# Designing a minibinder against a bacterial SUKH-3 immunity protein

A tryptophan on a target helix is the landmark of this site, with a leucine, a histidine and several acidic side chains around it. The target is a bacterial SUKH-3 immunity protein, and the binder is a helical miniprotein of 71 residues. All structures and binding outcomes here are computed, not measured.

Target sequence: MCYSFNDVIKERLLINGWYPNRSINIDKYLSALEDKGYYVHHNAMKFFHNLGGIKVEHEAYADPTDIDVSDFTPTKPADWLDPLWVEHYENIIENRLCPIGIGFSEHMTFFLSESGGFYGGYDDYFCLIGNDVESALQNLFFVHDFSQLEK

Starting binder: DEHVRHRLRRSRFQHKVLREKAGPHVAPDLQALGEYLAEIERKVAGGTVTDAEFDEFDRRYRRISDAIKAA

Computed backbone of the complex, before any changes:
């Protein structure tokens, strides 16, 4: 099962080691996440098989002269997060979240909801990045139009 | 100082999420953590806070969080 990325996103992913039918072994991601009590839902498994471990350089949100790296490796955030923080975010959206990576100089954790939404959390800041992975990557790499979510 | 503002904002959030989940068994420890946070806020305003105070806040936060998860 593949994502339907547009050409601009595909080019950005291809230069970072991604390919369309990519499907890596995710056992170590599952172990790290499940050991911390995360539910690795179907959309998260799809994400990890295809995009897991991919790192993408792009313009920083706050300063286009800076470069940010979005790293789709869940093991650091799985280790760092207190599940109570994730429960707080889950209460805002009333949906289960799985950590899927980090960005913004390792300050923001990326999450995928069970329903397929892509989110970012950084302490008390929580935002919708995209309603699906394809739109989230467009937003994350290029558009930078984030909607903060309130409790 | 940007570093200090970041750490204080994090401590405030940590305290908030504990309040959302705390039961009676951690209520005294949570109250003590809130009083410690108030002390940190005063030191930030007075320019005397150090990373050590934030590190102690984090240790107390972790103890309470673990107690909630164990319940």
């Amino acid at each position: 099962m593949c994502y339907s990325f547009n050409d601009v996103i595909k080019e950005r992913l291809l230069i970072n080691g991604w390919y369309p039918n990519r499907s890596i072994n995710i056992d170590k991601y599952l172990s790290a996440l499940e050991d911390k009590g995360y539910y690795v839902h179907h959309n998260a498994m799809k994400f990890f098989h295809n995009l897991g471990g991919i790192k993408v350089e792009h313009e920083a949100y706050a300063d286009p002269t800076d470069i940010d790296v979005s790293d789709f490796t869940p093991t650091k955030p799985a280790d760092w997060l207190d599940p109570l923080w994730v429960e707080h975010y889950e209460n805002i959206i009333e949906n289960r979240l799985c950590p899927i990576g980090i960005g913004f100089s390792e300050h923001m954790t990326f999450f995928l909801s069970e329903s397929g939404g892509f989110y970012g959390g950084y302490d008390d800041y929580f935002c919708l990045i995209g309603n699906d992975v394809e739109s989230a990557l467009q937003n994350l790499f290029f558009v930078h139009d984030f909607s903060q979510l309130e409790k | 100082d940007e570093h200090v503002r970041h750490r204080l904002r994090r401590s405030r959030f940590q305290h908030k999420v504990l309040r959302e989940k705390a039961g009676p068994h951690v209520a005294p420890d949570l109250q003590a953590l809130g009083e410690y946070l108030a002390e940190i806020e005063r030191k930030v305003a007075g320019g005397t806070v150090t990373d050590a105070e934030f590190d102690e806040f984090d240790r107390r936060y972790r103890r309470i969080s673990d107690a909630i998860k164990a319940a």

In the starting model, binder helix 1 lies across the target's Leu84, Trp85 and His88 and reaches its Asp123–Asp124 loop, while helix 3 meets target Asp82 and Leu84. Each trial is compared with the baseline, the best design so far.

## 1. Arg10→His + Phe13→Gln

Arg10→His + Phe13→Gln ranks far lower than the starting design. In binder helix 1, Arg10 forms a salt bridge with target Asp123, and Phe13 nestles among target Trp85, His88, Asp123 and Asp124. The variant cannot be placed reliably, and either edit could be responsible.

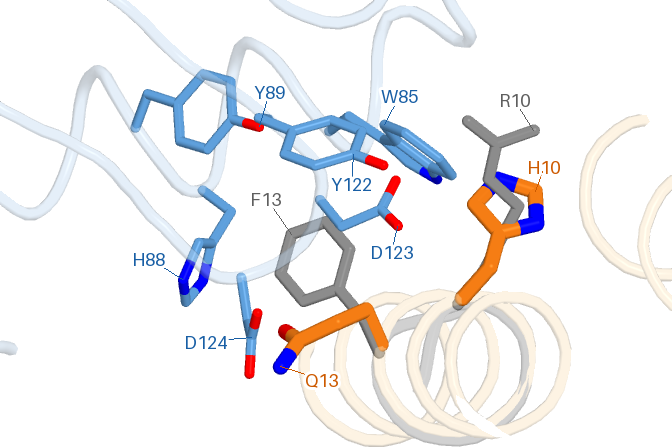
Arg10→His + Phe13→Gln is overlaid on the earlier pose near target Trp85, His88 and Asp123, with old side chains gray, new ones orange and target residues blue. Only one of the repeated predictions is pictured each time, with dashes for its possible hydrogen bonds; a bond that most other predictions lack is treated as absent in the text.

## 2. Phe13→Ala

Phe13→Ala alone is predicted to weaken binding greatly. Only a methyl group remains where the ring spanned the target's helix and acidic loop, and no dependable complex emerges. The ring probably anchors the binder by filling that space.

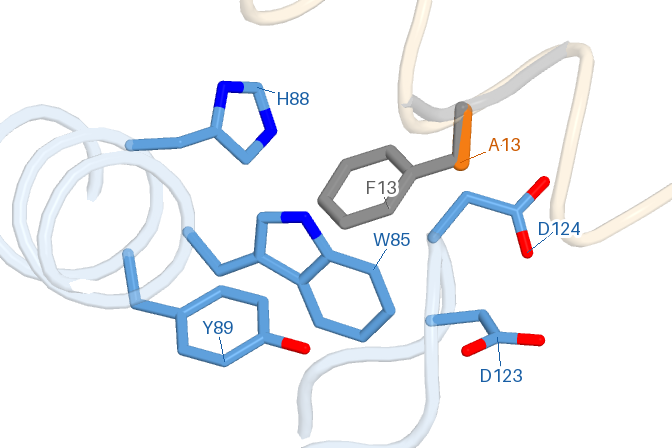
Phe13→Ala is superimposed on the earlier pose among target Trp85, His88, Asp123 and Asp124.

## 3. Phe13→Leu + Lys21→Tyr + Tyr61→Lys

With Phe13→Leu + Lys21→Tyr + Tyr61→Lys, the modelled interaction gets much weaker. Besides the Phe13 ring, the binder gives up Lys21's salt bridge to target Glu87 and Tyr61's hydrogen bonds from helix 3 to target Asp82 and Trp85. The new contacts are uncertain, and leucine cannot be judged separately.

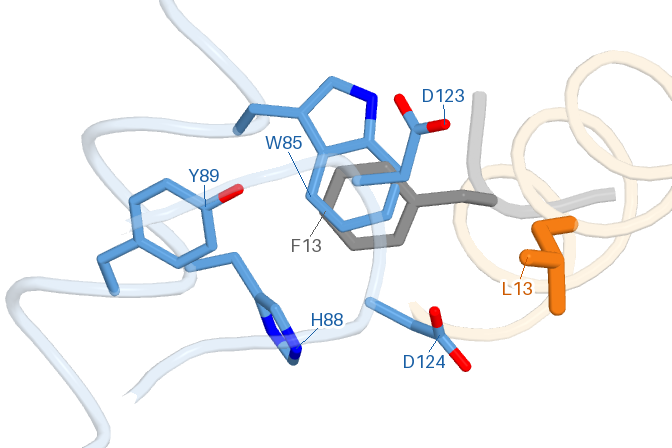
Phe13→Leu is shown beside target Trp85, His88 and Tyr89.

## 4. Arg10→His + Gln14→His + Glu20→Lys

Arg10→His + Gln14→His + Glu20→Lys underperforms badly in silico. In the baseline, binder Arg10 and Gln14 rest against target Trp85, and Glu20 hydrogen-bonds to target His88. The variant has no trustworthy pose. Reversing the charge beside His88 may contribute, though no edit is isolated.

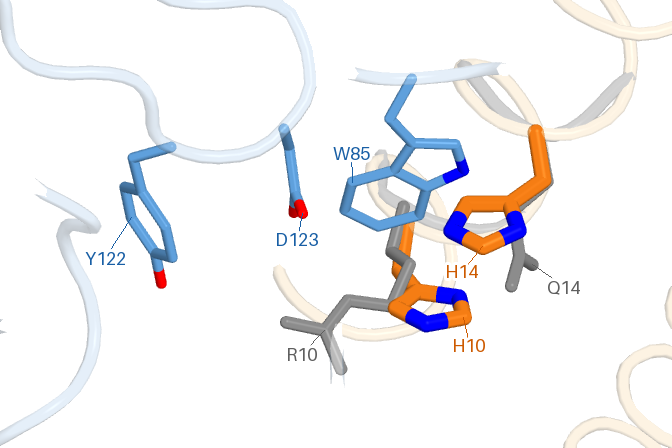
Arg10→His + Gln14→His is laid over the earlier pose near target Trp85, Tyr122 and Asp123.

## 5. Lys21→Leu

Lys21→Leu ranks higher and joins the baseline. On binder helix 1, the lysine lay against target Leu84 and paired with Glu87; leucine makes packing contact with both. A compact hydrophobic group beside Leu84 seems worth more than the salt bridge, perhaps because water competes for surface charges. The gain comes even though binder His6 loses contact with target Tyr122.

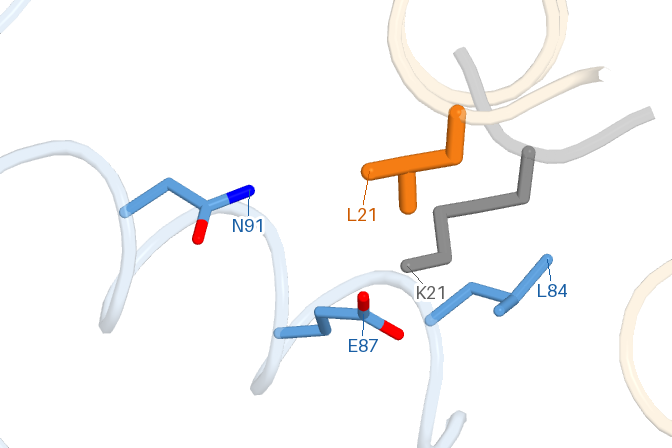
Lys21→Leu appears with target Leu84, Glu87 and Asn91.

## 6. Glu20→Gln + Ser65→Lys

Predicted binding drops sharply with Glu20→Gln + Ser65→Lys. Binder Glu20 hydrogen-bonds to target His88, while Ser65, on helix 3, only grazes target Asp82 and Leu84. Without a reliable structure for the variant, lost negative charge and added bulk both remain plausible causes.

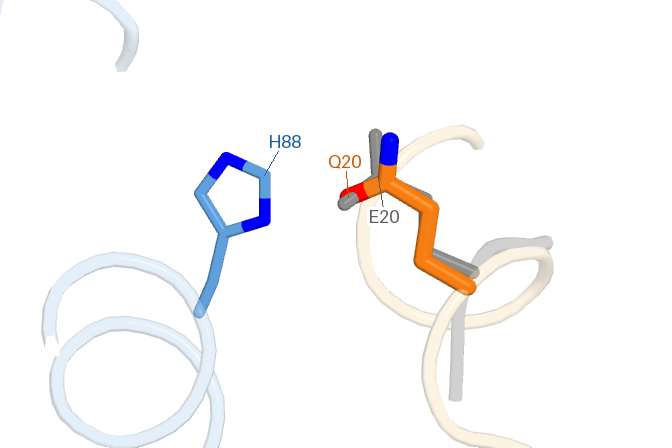
Glu20→Gln is drawn next to target His88.

## 7. Gln14→Phe + Pro28→Ala

Gln14→Phe + Pro28→Ala is predicted to strengthen binding greatly, and both edits are carried forward. Like the glutamine, binder Phe14 leans on target Trp85, but it offers an aromatic surface. Elsewhere, binder Ser65 gains a hydrogen bond to target Asp82, and His6 again touches target Tyr122.

Position 28, in binder helix 2, has no persistent target contact before or after. Replacing proline could stabilize that helix, however, so the credit cannot go to Phe14 alone.

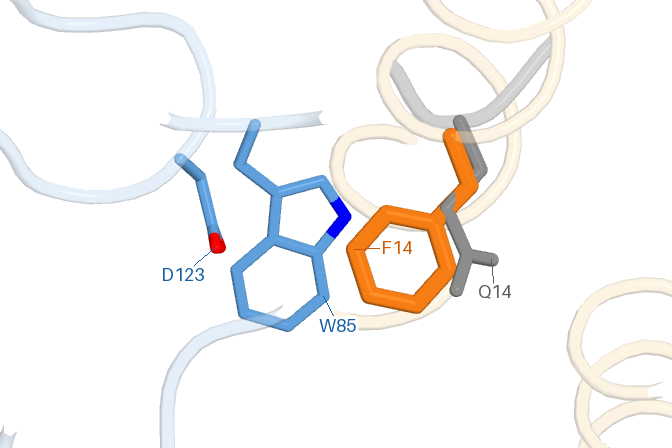
Gln14→Phe is shown with target Trp85 and Asp123.

## 8. Arg10→Lys + Glu20→Leu

Arg10→Lys + Glu20→Leu ranks far below the baseline. Lysine keeps the charge that binder Arg10 offers target Asp123, but leucine cannot reproduce Glu20's hydrogen bonds to target His88 and Asn91. That loss is a reasonable suspect, although the variant's placement is unresolved.

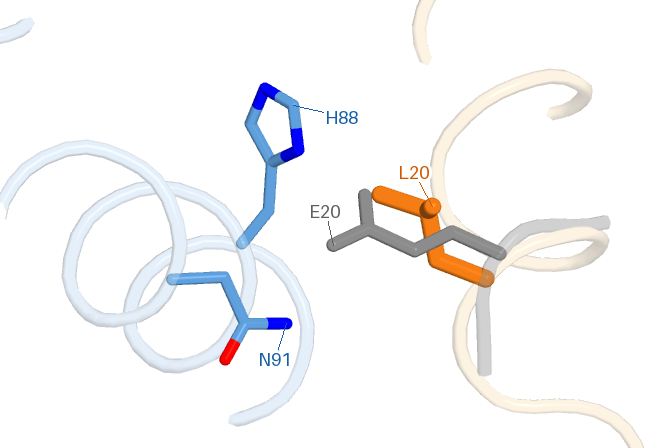
Glu20→Leu is overlaid on the earlier pose beside target His88 and Asn91.

## 9. Phe13→His + Val17→His + Leu21→Tyr

The modelled interaction becomes far weaker with Phe13→His + Val17→His + Leu21→Tyr. The original residues form a hydrophobic stripe along binder helix 1, with Val17 tucked against target Leu84, Trp85 and His88. No convincing pose is found, possibly because the replacements are more polar and, at 17 and 21, bulkier.

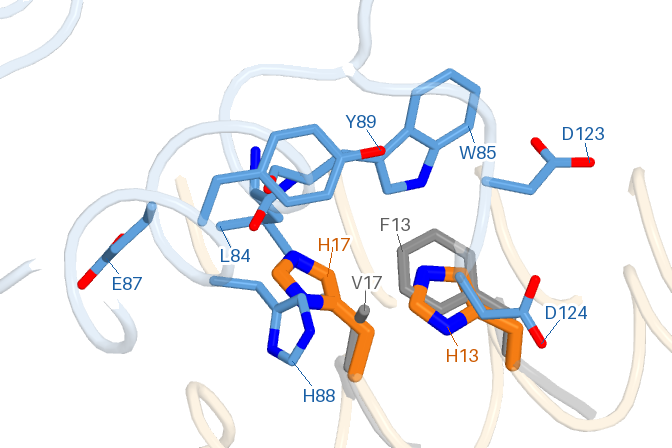
Phe13→His + Val17→His is mapped onto the earlier pose near target Leu84, Trp85 and His88.

## 10. Phe14→Gln + Leu21→Val + Ser65→Lys

Phe14→Gln + Leu21→Val + Ser65→Lys underperforms by a wide margin in silico. Binder Gln14 still meets target Trp85, but the shorter Val21 keeps target Leu84 without reaching Glu87. Binder Lys65 gains a salt bridge to target Asp82 and touches Leu84.

Meanwhile, binder Tyr61 loses its hydrogen bond to Trp85, Ile68 leaves Leu84, and Glu20 loses its bond to target Asn91. The new ion pair apparently cannot make up the difference.

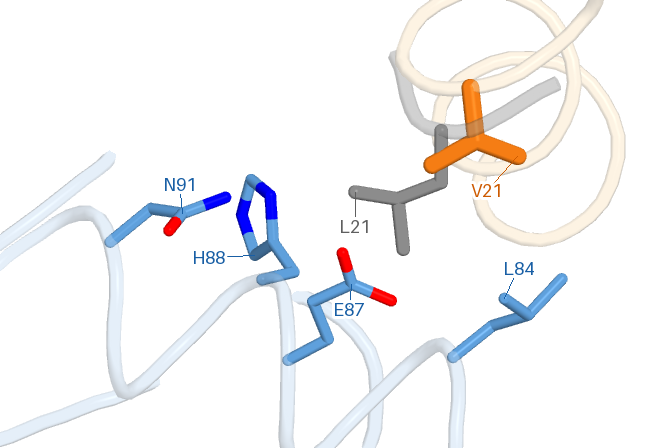
Leu21→Val is pictured with target Leu84, Glu87, His88 and Asn91.

## 11. Phe14→Gln + Arg63→Ala

Phe14→Gln + Arg63→Ala ranks lower. Binder position 14 stays against target Trp85, and position 63, on helix 3, has no lasting target contact with either side chain. Target Asp82 loses its hydrogen bond from binder Ser65 and its salt bridge with Lys69, which may explain the decline, though either edit could be the cause.

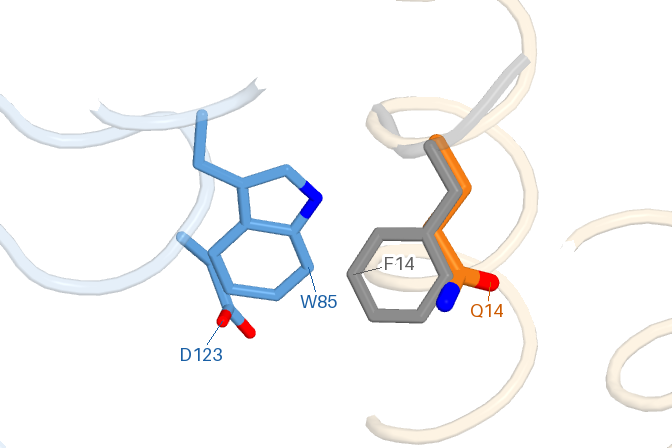
Phe14→Gln appears beside target Trp85 and Asp123.

## 12. Ser65→Lys

On its own, Ser65→Lys is predicted to weaken binding severely. The binder's serine hydrogen-bonds to target Asp82, whereas the lysine variant finds no settled position. Although its charge suits aspartate, lysine is probably too long here, consistent with the disturbed helix 3 contacts in trial 10.

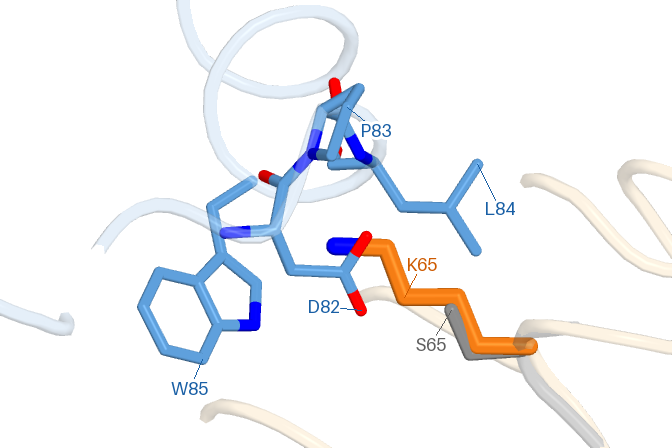
Ser65→Lys is superimposed on the earlier pose near target Asp82 and Leu84.

## 13. Phe14→Val

Phe14→Val ranks much lower. Valine still touches target Trp85, but packing is lost between binder Arg9 and target Asp124, and between binder Lys69 and target Pro83. A short, β-branched residue may cover the tryptophan and support the helix less well than either phenylalanine or glutamine.

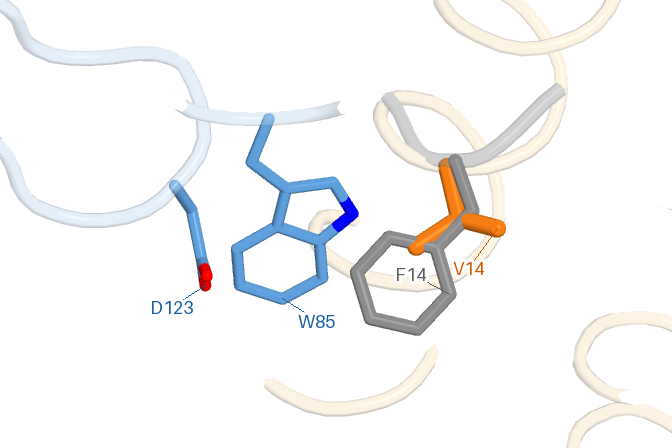
Phe14→Val is drawn with target Trp85 and Asp123.

## 14. Ser65→Arg + Lys69→Trp

Ser65→Arg + Lys69→Trp makes the modelled interaction far weaker. Both original helix 3 residues engage target Asp82, and Lys69 also lies along target Pro83 and Leu84. The variant's geometry is uncertain, but crowding at position 65 would fit the lysine result.

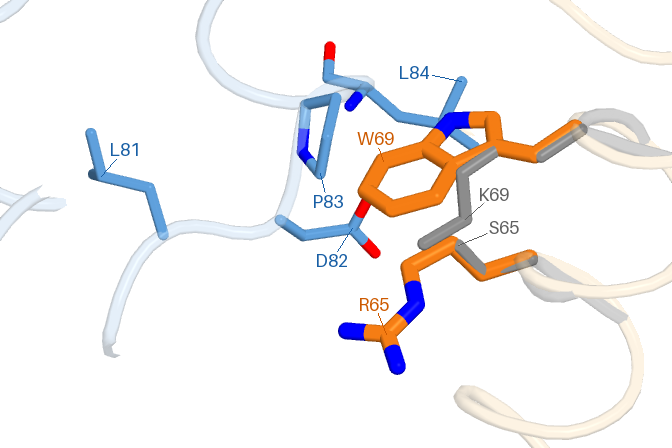
Ser65→Arg + Lys69→Trp is laid over the earlier pose beside target Asp82, Pro83 and Leu84.

## 15. Phe14→Glu + Val17→Leu + Lys69→Ile

In silico, Phe14→Glu + Val17→Leu + Lys69→Ile falls far short of the baseline. It replaces the ring on target Trp85 with an acid, enlarges the binder residue facing Leu84 and His88, and removes a salt bridge to target Asp82. No credible pose results; repulsion from this acidic site may play a part.

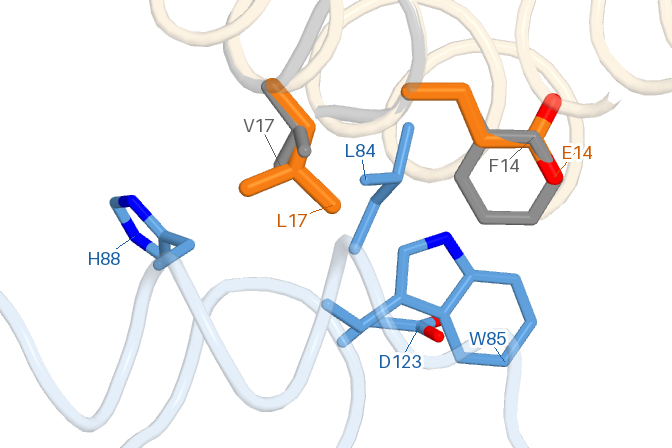
Phe14→Glu + Val17→Leu is overlaid on the earlier pose near target Leu84, Trp85, His88 and Asp123.

## 16. Asp1→Asn + Arg10→His + Phe14→Gln

Asp1→Asn + Arg10→His + Phe14→Gln outperforms the baseline in silico and replaces it. Binder His10 trades arginine's salt bridge with target Asp123 for a hydrogen bond and joins Gln14 against target Trp85. Binder Phe13 now also reaches target Tyr89, while His6 and Lys69 lose some packing. Position 1 has no consistent target contact either way.

The histidine ring may compensate for the departed phenylalanine, though no edit is isolated. This also suggests that the accompanying edits drove the losses in trials 1 and 4.

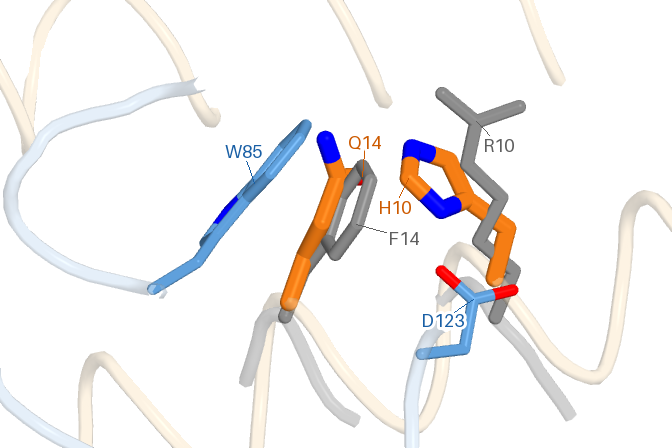
Arg10→His + Phe14→Gln is shown beside target Trp85 and Asp123.

## What this target wants from a binder

The best design overall ranks far above the start and carries Asp1→Asn + Arg10→His + Lys21→Leu + Pro28→Ala.

Final binder: NEHVRHRLRHSRFQHKVLRELAGPHVAADLQALGEYLAEIERKVAGGTVTDAEFDEFDRRYRRISDAIKAA

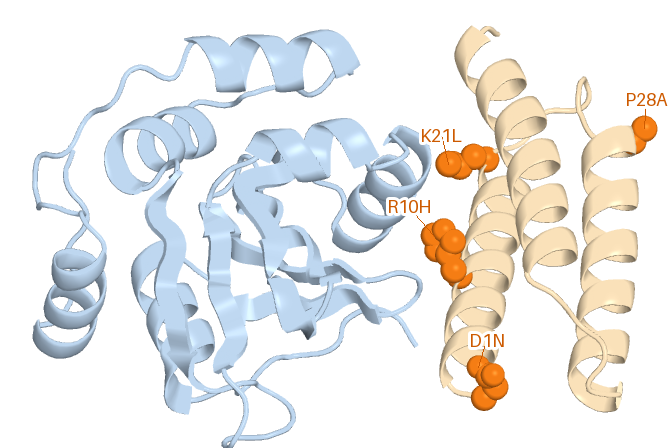
The final complex shows the target in pale blue and the binder in pale orange, with side chains that differ from the start as orange spheres.

On binder helix 1, the predictions favor a hydrophobic stripe: Phe13 between the target's Trp85, His88 and acidic loop, a compact Val17, and Leu21 against target Leu84. Single edits support the choices at 13 and 21. Beside target Trp85, binder His10 with Gln14 or Arg10 with Phe14 both rank well.

Around that stripe, the favored designs keep polar partners: binder Arg9 for target Asp124, Glu20 for target His88 and Asn91, and Tyr61, a small Ser65 and Lys69 for target Asp82. Of these, only Ser65 is tested alone.

The predictions argue against stripping the ring from binder position 13, placing valine at 14, or putting a long, positive side chain at 65, however inviting the nearby aspartate looks.